Mutations in a nanobody designed against an acylphosphatase

The target is an acylphosphatase from Chitinophagaceae, with the sequence: MPTQEWTISGRVQGVFYRASARQKAETLGLTGWVKNLPDGSVRLRATGPDGALAAMEAWCKVGPPGARVTEMQAQMLPEEQFDGFQIIR

The starting nanobody, numbered sequentially rather than by an antibody scheme, is: EVQLVESGGGLVQAGGSLRLSCVASGITIRKNIMAWYRQPPGNERDWVATIFRGLTFYADSVKGRFTVSRDNAKNTLYLQMNSLEPEDTATYYCWDADKNIWGQGTLVTVSS

A model of the two together, with the target as the first chain:
Amino acid sequence: MPTQEWTISGRVQGVFYRASARQKAETLGLTGWVKNLPDGSVRLRATGPDGALAAMEAWCKVGPPGARVTEMQAQMLPEEQFDGFQIIR
Amino acid sequence: EVQLVESGGGLVQAGGSLRLSCVASGITIRKNIMAWYRQPPGNERDWVATIFRGLTFYADSVKGRFTVSRDNAKNTLYLQMNSLEPEDTATYYCWDADKNIWGQGTLVTVSS
């Protein structure tokens, strides 16, 4: 199954972005992680089928109600396996 | 009581066009991640397209030929399929990713 990474910029920290992303990823059956970066962005890496990754990408561009996403970078990565979906530091 | 009902499938010649509809009842789809999948005969279900708040995403095999859209007033998801090829023959399903609800499908057959 493919692995994809997103880096999401804007007002995305302190707005429950990571918790909401984990909940969405779990609903979509994705494994991976999400973390805050020191520059104020959020990074998310997920493994799963193409359709679930597309749904996750769509969600990431909007985020939870308190978020304001201004930019998102996406890249395909070599396949990586994860145990569930975790918020990491 | 929550349902997604696809319609608009049928037999069409290669090169033709078809528009599928997916009417939702018991839920409002405006804020949900919605998708189209297809299952070719004897194969697994493949992702086709996703729409969320005006953002659209497509599988490589359908880019440039298919367009996903929705009409929020009618609570309806659409898939416009142009330049159809025999390999597009499948049962097409709509999916509400937030509720994990599938429709029952509509058959599209593309003949040469």

All structures and outcomes described here are computed predictions, not assay measurements.

The first candidate carries F52->Y, and its predicted affinity turns out higher than that of the starting design. In the binder's CDR2, both rings rest against the target's helical residues A58, W59 and V62. Tyrosine keeps the aromatic surface suited to this hydrophobic patch and adds a hydroxyl, though the unchanged contacts do not explain the gain. This candidate becomes the reference, the best design so far and the base for further mutations.

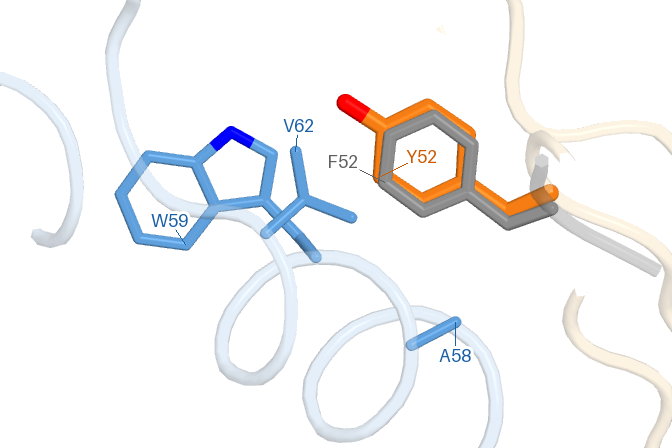
F52->Y beside target A58, W59 and V62, with the old side chain in gray, the new one in orange and target residues in blue. Here and below, any dashes link polar atoms that lie close in one sampled model; the discussion ignores those that don't recur across predictions.

The pair F57->Y and D98->A is predicted to be unfavorable for binding. In CDR2, F57 lies against target E57, A58 and K61, whereas tyrosine reaches only E57 and A58. In CDR3, alanine removes the charge with which D98 forms a salt bridge to target K24. Either loss could account for the decline, and the reference is retained.

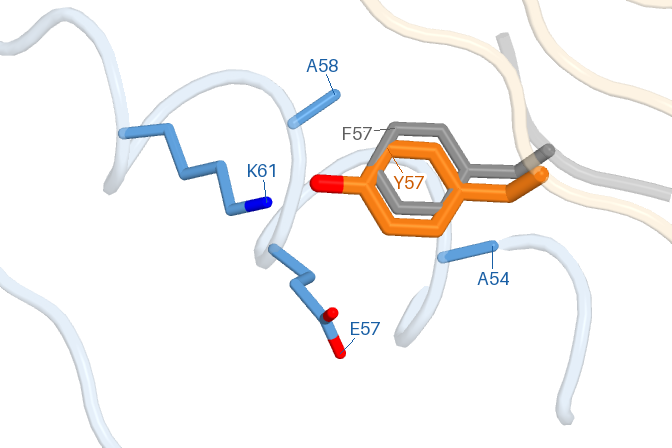
F57->Y with target A54, E57, A58 and K61.

For modelled binding to the target, L55->I with D98->P is severely harmful. In the reference, the binder's CDR2 residue L55 leans on target K61 and D98 pairs with target K24, but the candidate cannot be placed reliably on the target. Proline removes the charge and restricts the backbone, while isoleucine branches closer to the main chain than leucine. Their effects cannot be separated.

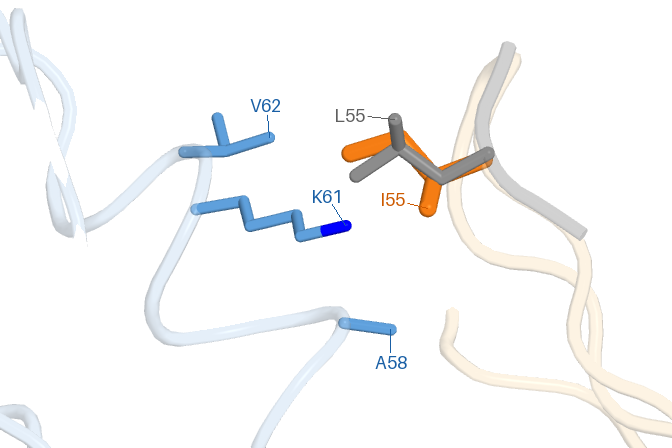
L55->I with target A58, K61 and V62.

Following Y52->I and R53->L, the complex shows greatly impaired binding in the prediction. These CDR2 neighbors normally cover target A58, W59 and V62, with R53 touching V62, and no dependable arrangement emerges once they are replaced. Both new side chains are hydrophobic, which suggests that hydrophobicity alone is insufficient here.

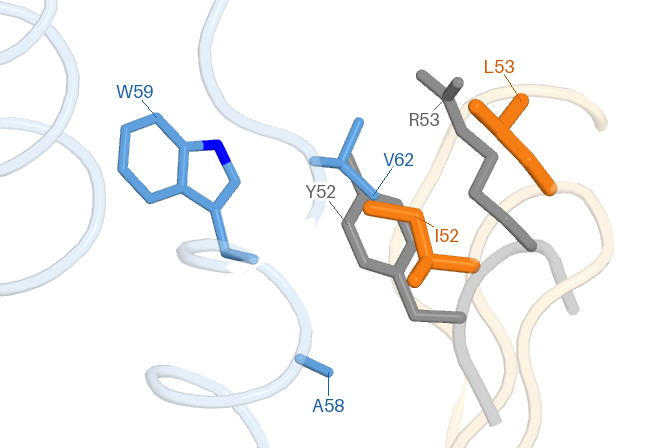
Y52->I and R53->L with target A58, W59 and V62.

According to the prediction, F57->R with A97->I makes the binder much worse at holding the target. The position of the binder becomes uncertain, so new contacts cannot be read. Arginine puts a positive charge where F57 meets target E57, A58 and K61, and isoleucine adds bulk where A97, in CDR3, only grazes target T27 and L28. Either could disturb the fit.

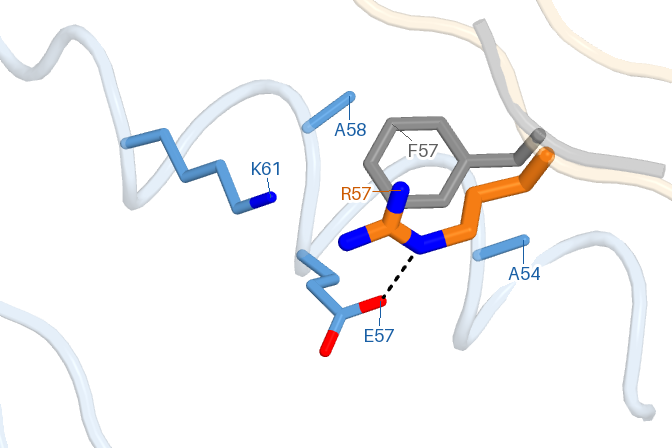
F57->R with target A54, E57, A58 and K61.

Computational scoring of L55->Y suggests essentially unchanged binding. Tyrosine preserves the leucine's contact with target K61 and extends to target V62. The position evidently has room for a ring, but the added contact brings no clear benefit, and the reference still carries only F52->Y.

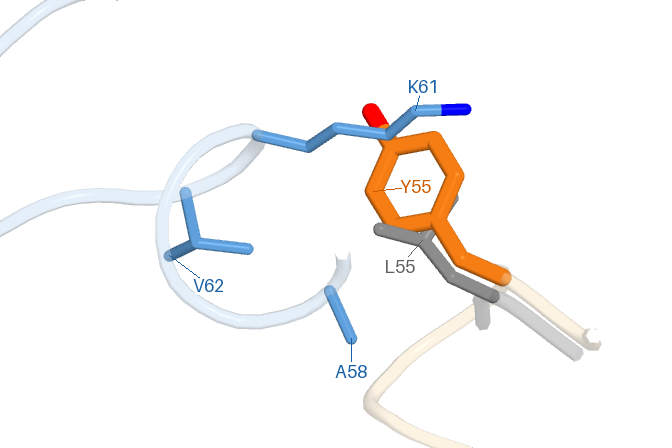
L55->Y with target A58, K61 and V62.

Predicted affinity following Y52->D turns out far lower. A short, charged side chain replaces the ring covering target A58, W59 and V62, and no credible bound structure results. This single mutation shows that the binder's position 52 matters, probably because aspartate cannot cover the hydrophobic patch and is costly to bury against it.

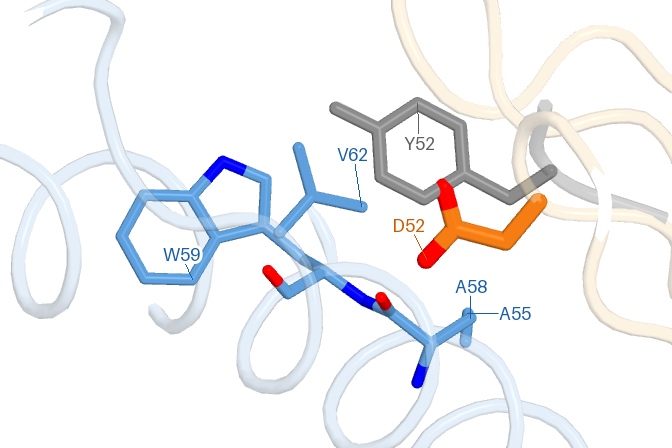
Y52->D, laid onto the earlier design's pose, with target A55, A58, W59 and V62.

The mutation D98->E is predicted to be neutral for binding. Glutamate is one methylene longer than aspartate and forms the same salt bridge with target K24, whose flexible side chain can presumably absorb the difference. Either acid serves, and the reference keeps D98.

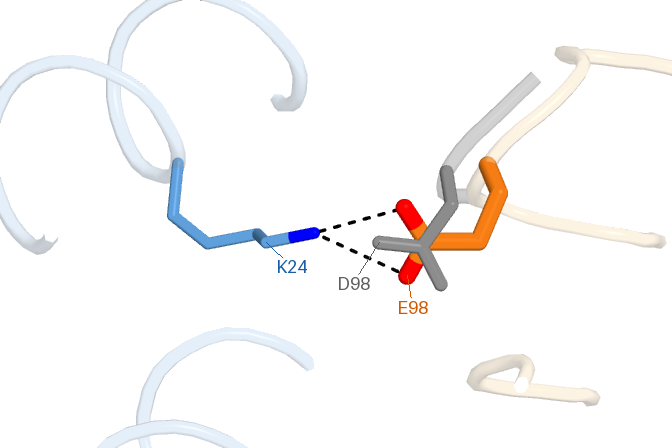
D98->E with target K24.

For binding to the target, T50->N with L55->Y is computed to be very harmful. In the reference, the binder's CDR2 residue T50 just brushes target A54 and L55 meets target K61, whereas the candidate has no trustworthy placement. Because L55->Y alone is neutral on this same reference, T50->N is the likely cause, alone or through the combination. Its more polar amide may suit the neighborhood of the target alanine poorly.

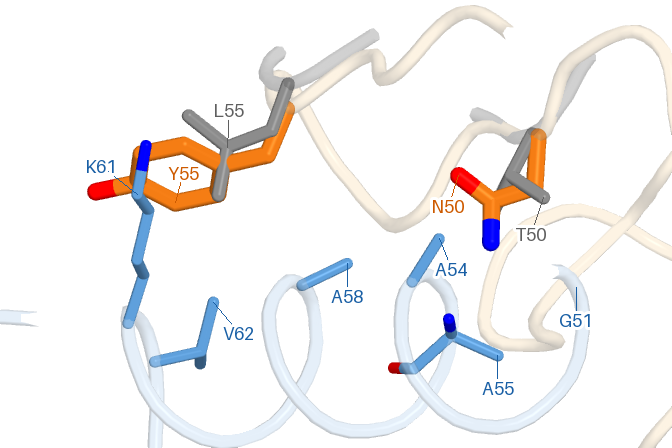
T50->N and L55->Y with target G51, A54, A55, A58, K61 and V62.

Following Y52->I and F57->Y, the modelled complex shows sharply impaired binding. The binder's two rings normally span target E57, A58, W59, K61 and V62, and changing both leaves the docking unresolved. F57->Y remains compatible with a defined complex when paired with D98->A, while both candidates containing Y52->I lack one. This points to the loss of the ring at 52, although Y52->I is not tested alone.

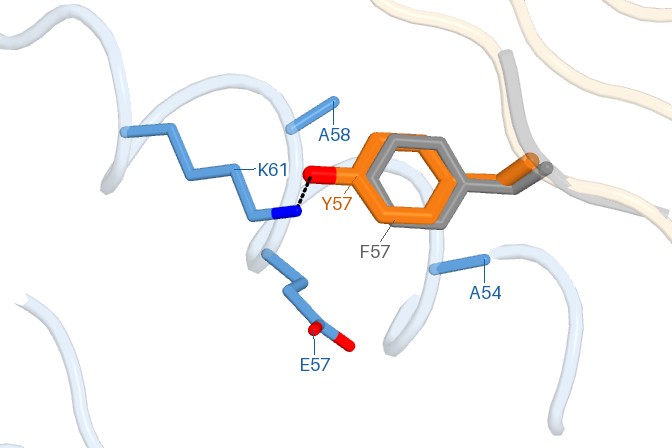
F57->Y with target A54, E57, A58 and K61.

According to the prediction, F57->I makes the binder better at holding the target. Isoleucine keeps the contacts with target E57 and A58, gives up K61 and gains A54, while the binder's R53 loses touch with target V62. A compact, branched side chain may fit more closely than a ring over the two alanines, which lie one helical turn apart. The reference now carries F52->Y and F57->I.

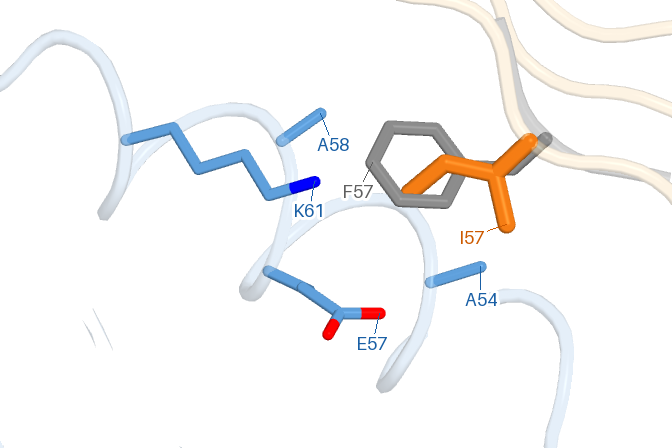
F57->I with target A54, E57, A58 and K61.

Scoring I33->Y suggests far poorer binding in the model. In CDR1, I33 sits against target K24 and A55, and with tyrosine the binder finds no convincing position. The site probably accommodates a medium-sized aliphatic side chain but lacks room for a long ring with a polar tip.

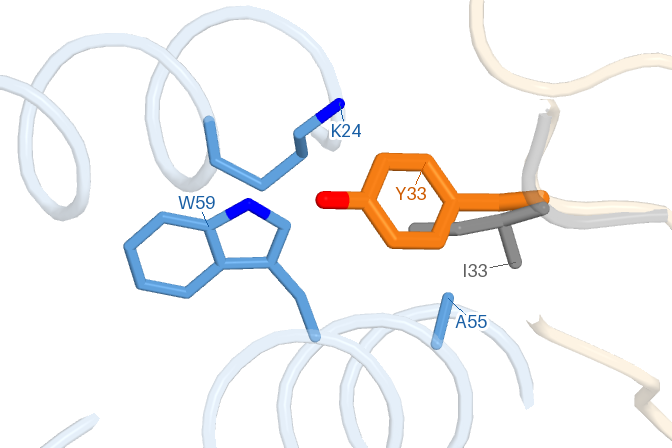
I33->Y, laid onto the earlier design's pose, with target K24, A55 and W59.

Predicted affinity following K99->R turns out about the same. Neither side chain at this CDR3 position makes a persistent contact with the target, and the positive charge is conserved, so little change at the interface is expected. The reference keeps K99.

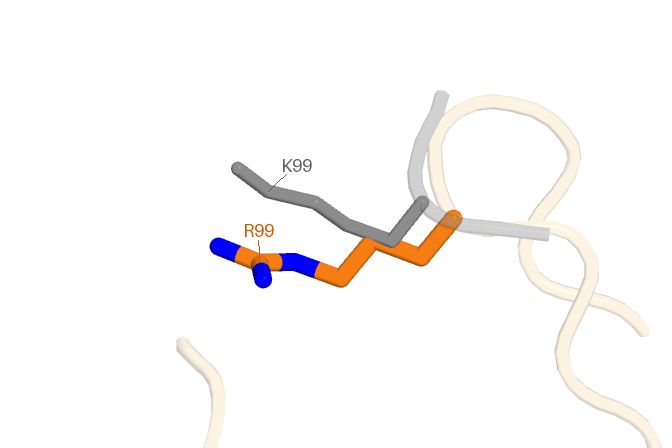
K99->R, with no target residue close enough to be drawn.

The pair K31->N and L55->Y is predicted to be favorable for binding. The binder's position 31, in CDR1, has no lasting target contact before or after, and Y55 rests on target K61 as leucine does. These contacts do not explain the improvement. L55->Y is neutral on the earlier reference, but that design still has F57, so neither mutation can be credited individually. Both join F52->Y and F57->I in the reference.

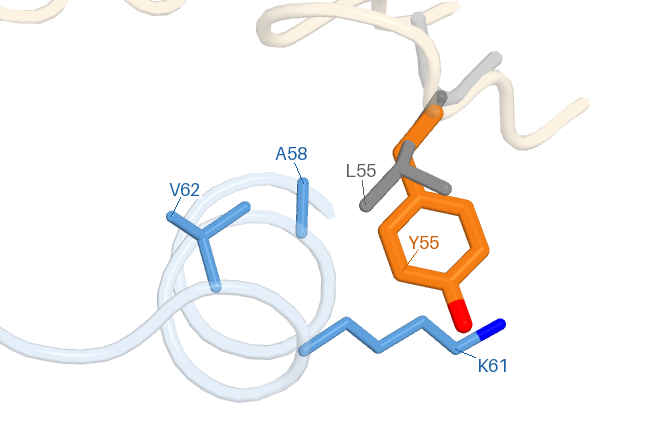
L55->Y with target A58, K61 and V62.

For computed binding to the target, T50->M with A97->W is strongly harmful. The binder's T50 now sits against target A54, and A97 lightly touches target T27 and L28. With both enlarged, the prediction yields no reliable complex. Crowding against the target helices is a plausible reason, though it could arise at either position.

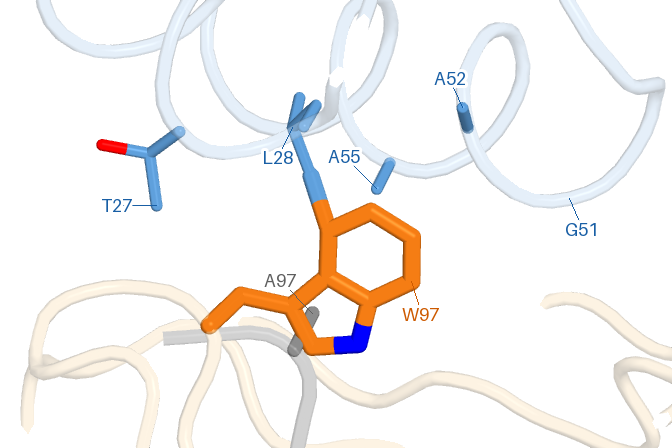
A97->W with target T27, L28, G51, A52 and A55.

Following N32->L, the predicted complex shows essentially unchanged binding. This CDR1 position forms no stable target contact as either asparagine or leucine, so the added hydrophobic surface apparently has nothing to pack against. The mutation is not carried forward.

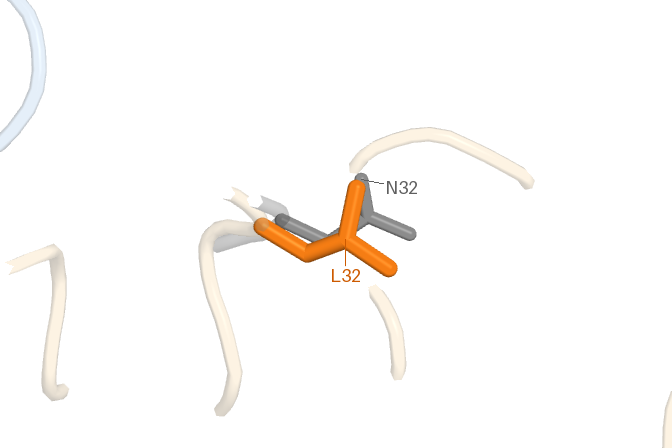
N32->L, with no target residue close enough to be drawn.

According to the prediction, Y55->S with A97->L makes the binder much worse at holding the target. Serine retains the contact with target K61 and adds A58, while the faint contacts of the binder's position 97 shift from target T27 and L28 to L28 and A55. Serine offers much less packing surface than tyrosine, and leucine may fit poorly where alanine sits. Every candidate that enlarges A97 fares far worse, but each also carries a second mutation.

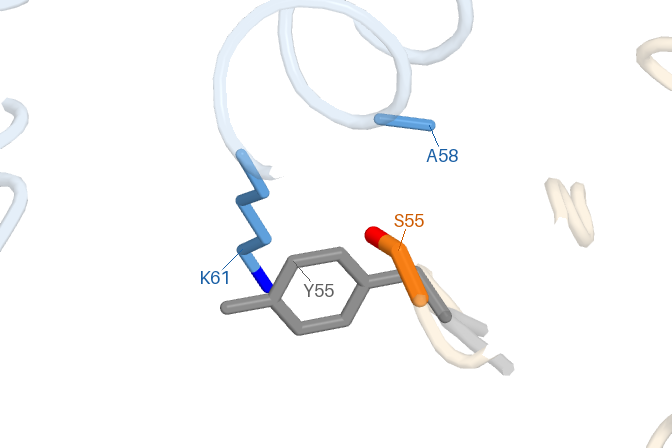
Y55->S with target A58 and K61.

The best design overall carries K31->N, F52->Y, L55->Y and F57->I. It has a confidently modelled interface and is predicted to bind far better than the starting nanobody. Its sequence is: EVQLVESGGGLVQAGGSLRLSCVASGITIRNNIMAWYRQPPGNERDWVATIYRGYTIYADSVKGRFTVSRDNAKNTLYLQMNSLEPEDTATYYCWDADKNIWGQGTLVTVSS

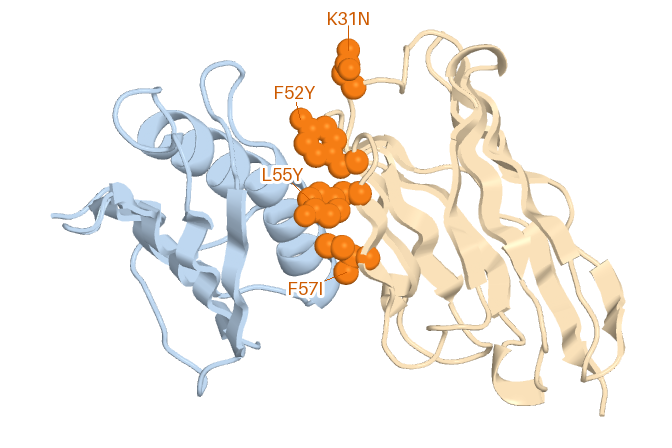
The whole final complex, with the target in pale blue, the binder in pale orange and the side chains that differ from the start as orange spheres.

The predictions favor a binder that covers the target's helical surface mainly through CDR2. They favor an aromatic ring at binder position 52, tyrosine over phenylalanine, against target A58, W59 and V62, and a compact isoleucine at 57 over target A54, E57 and A58. At 55, leucine or tyrosine can lie against target K61, with tyrosine present in the best design alongside N31. Around this core, the binder's I33 meets target K24 and A55, and either aspartate or glutamate at 98 pairs with K24. The binder's R53 touches target V62 in the final model, and framework residue W47, which is never varied, rests on target D50, G51 and A54.

The predictions most clearly disfavor aspartate at binder position 52 and tyrosine at 33. Less certainly, because the evidence comes from paired mutations, they favor keeping T50 and A97 small, retaining the acid at 98, and avoiding isoleucine at 52, serine at 55 and arginine at 57. The substitutions at 32 and 99, which make no sustained contact with the target, offer no predicted gain.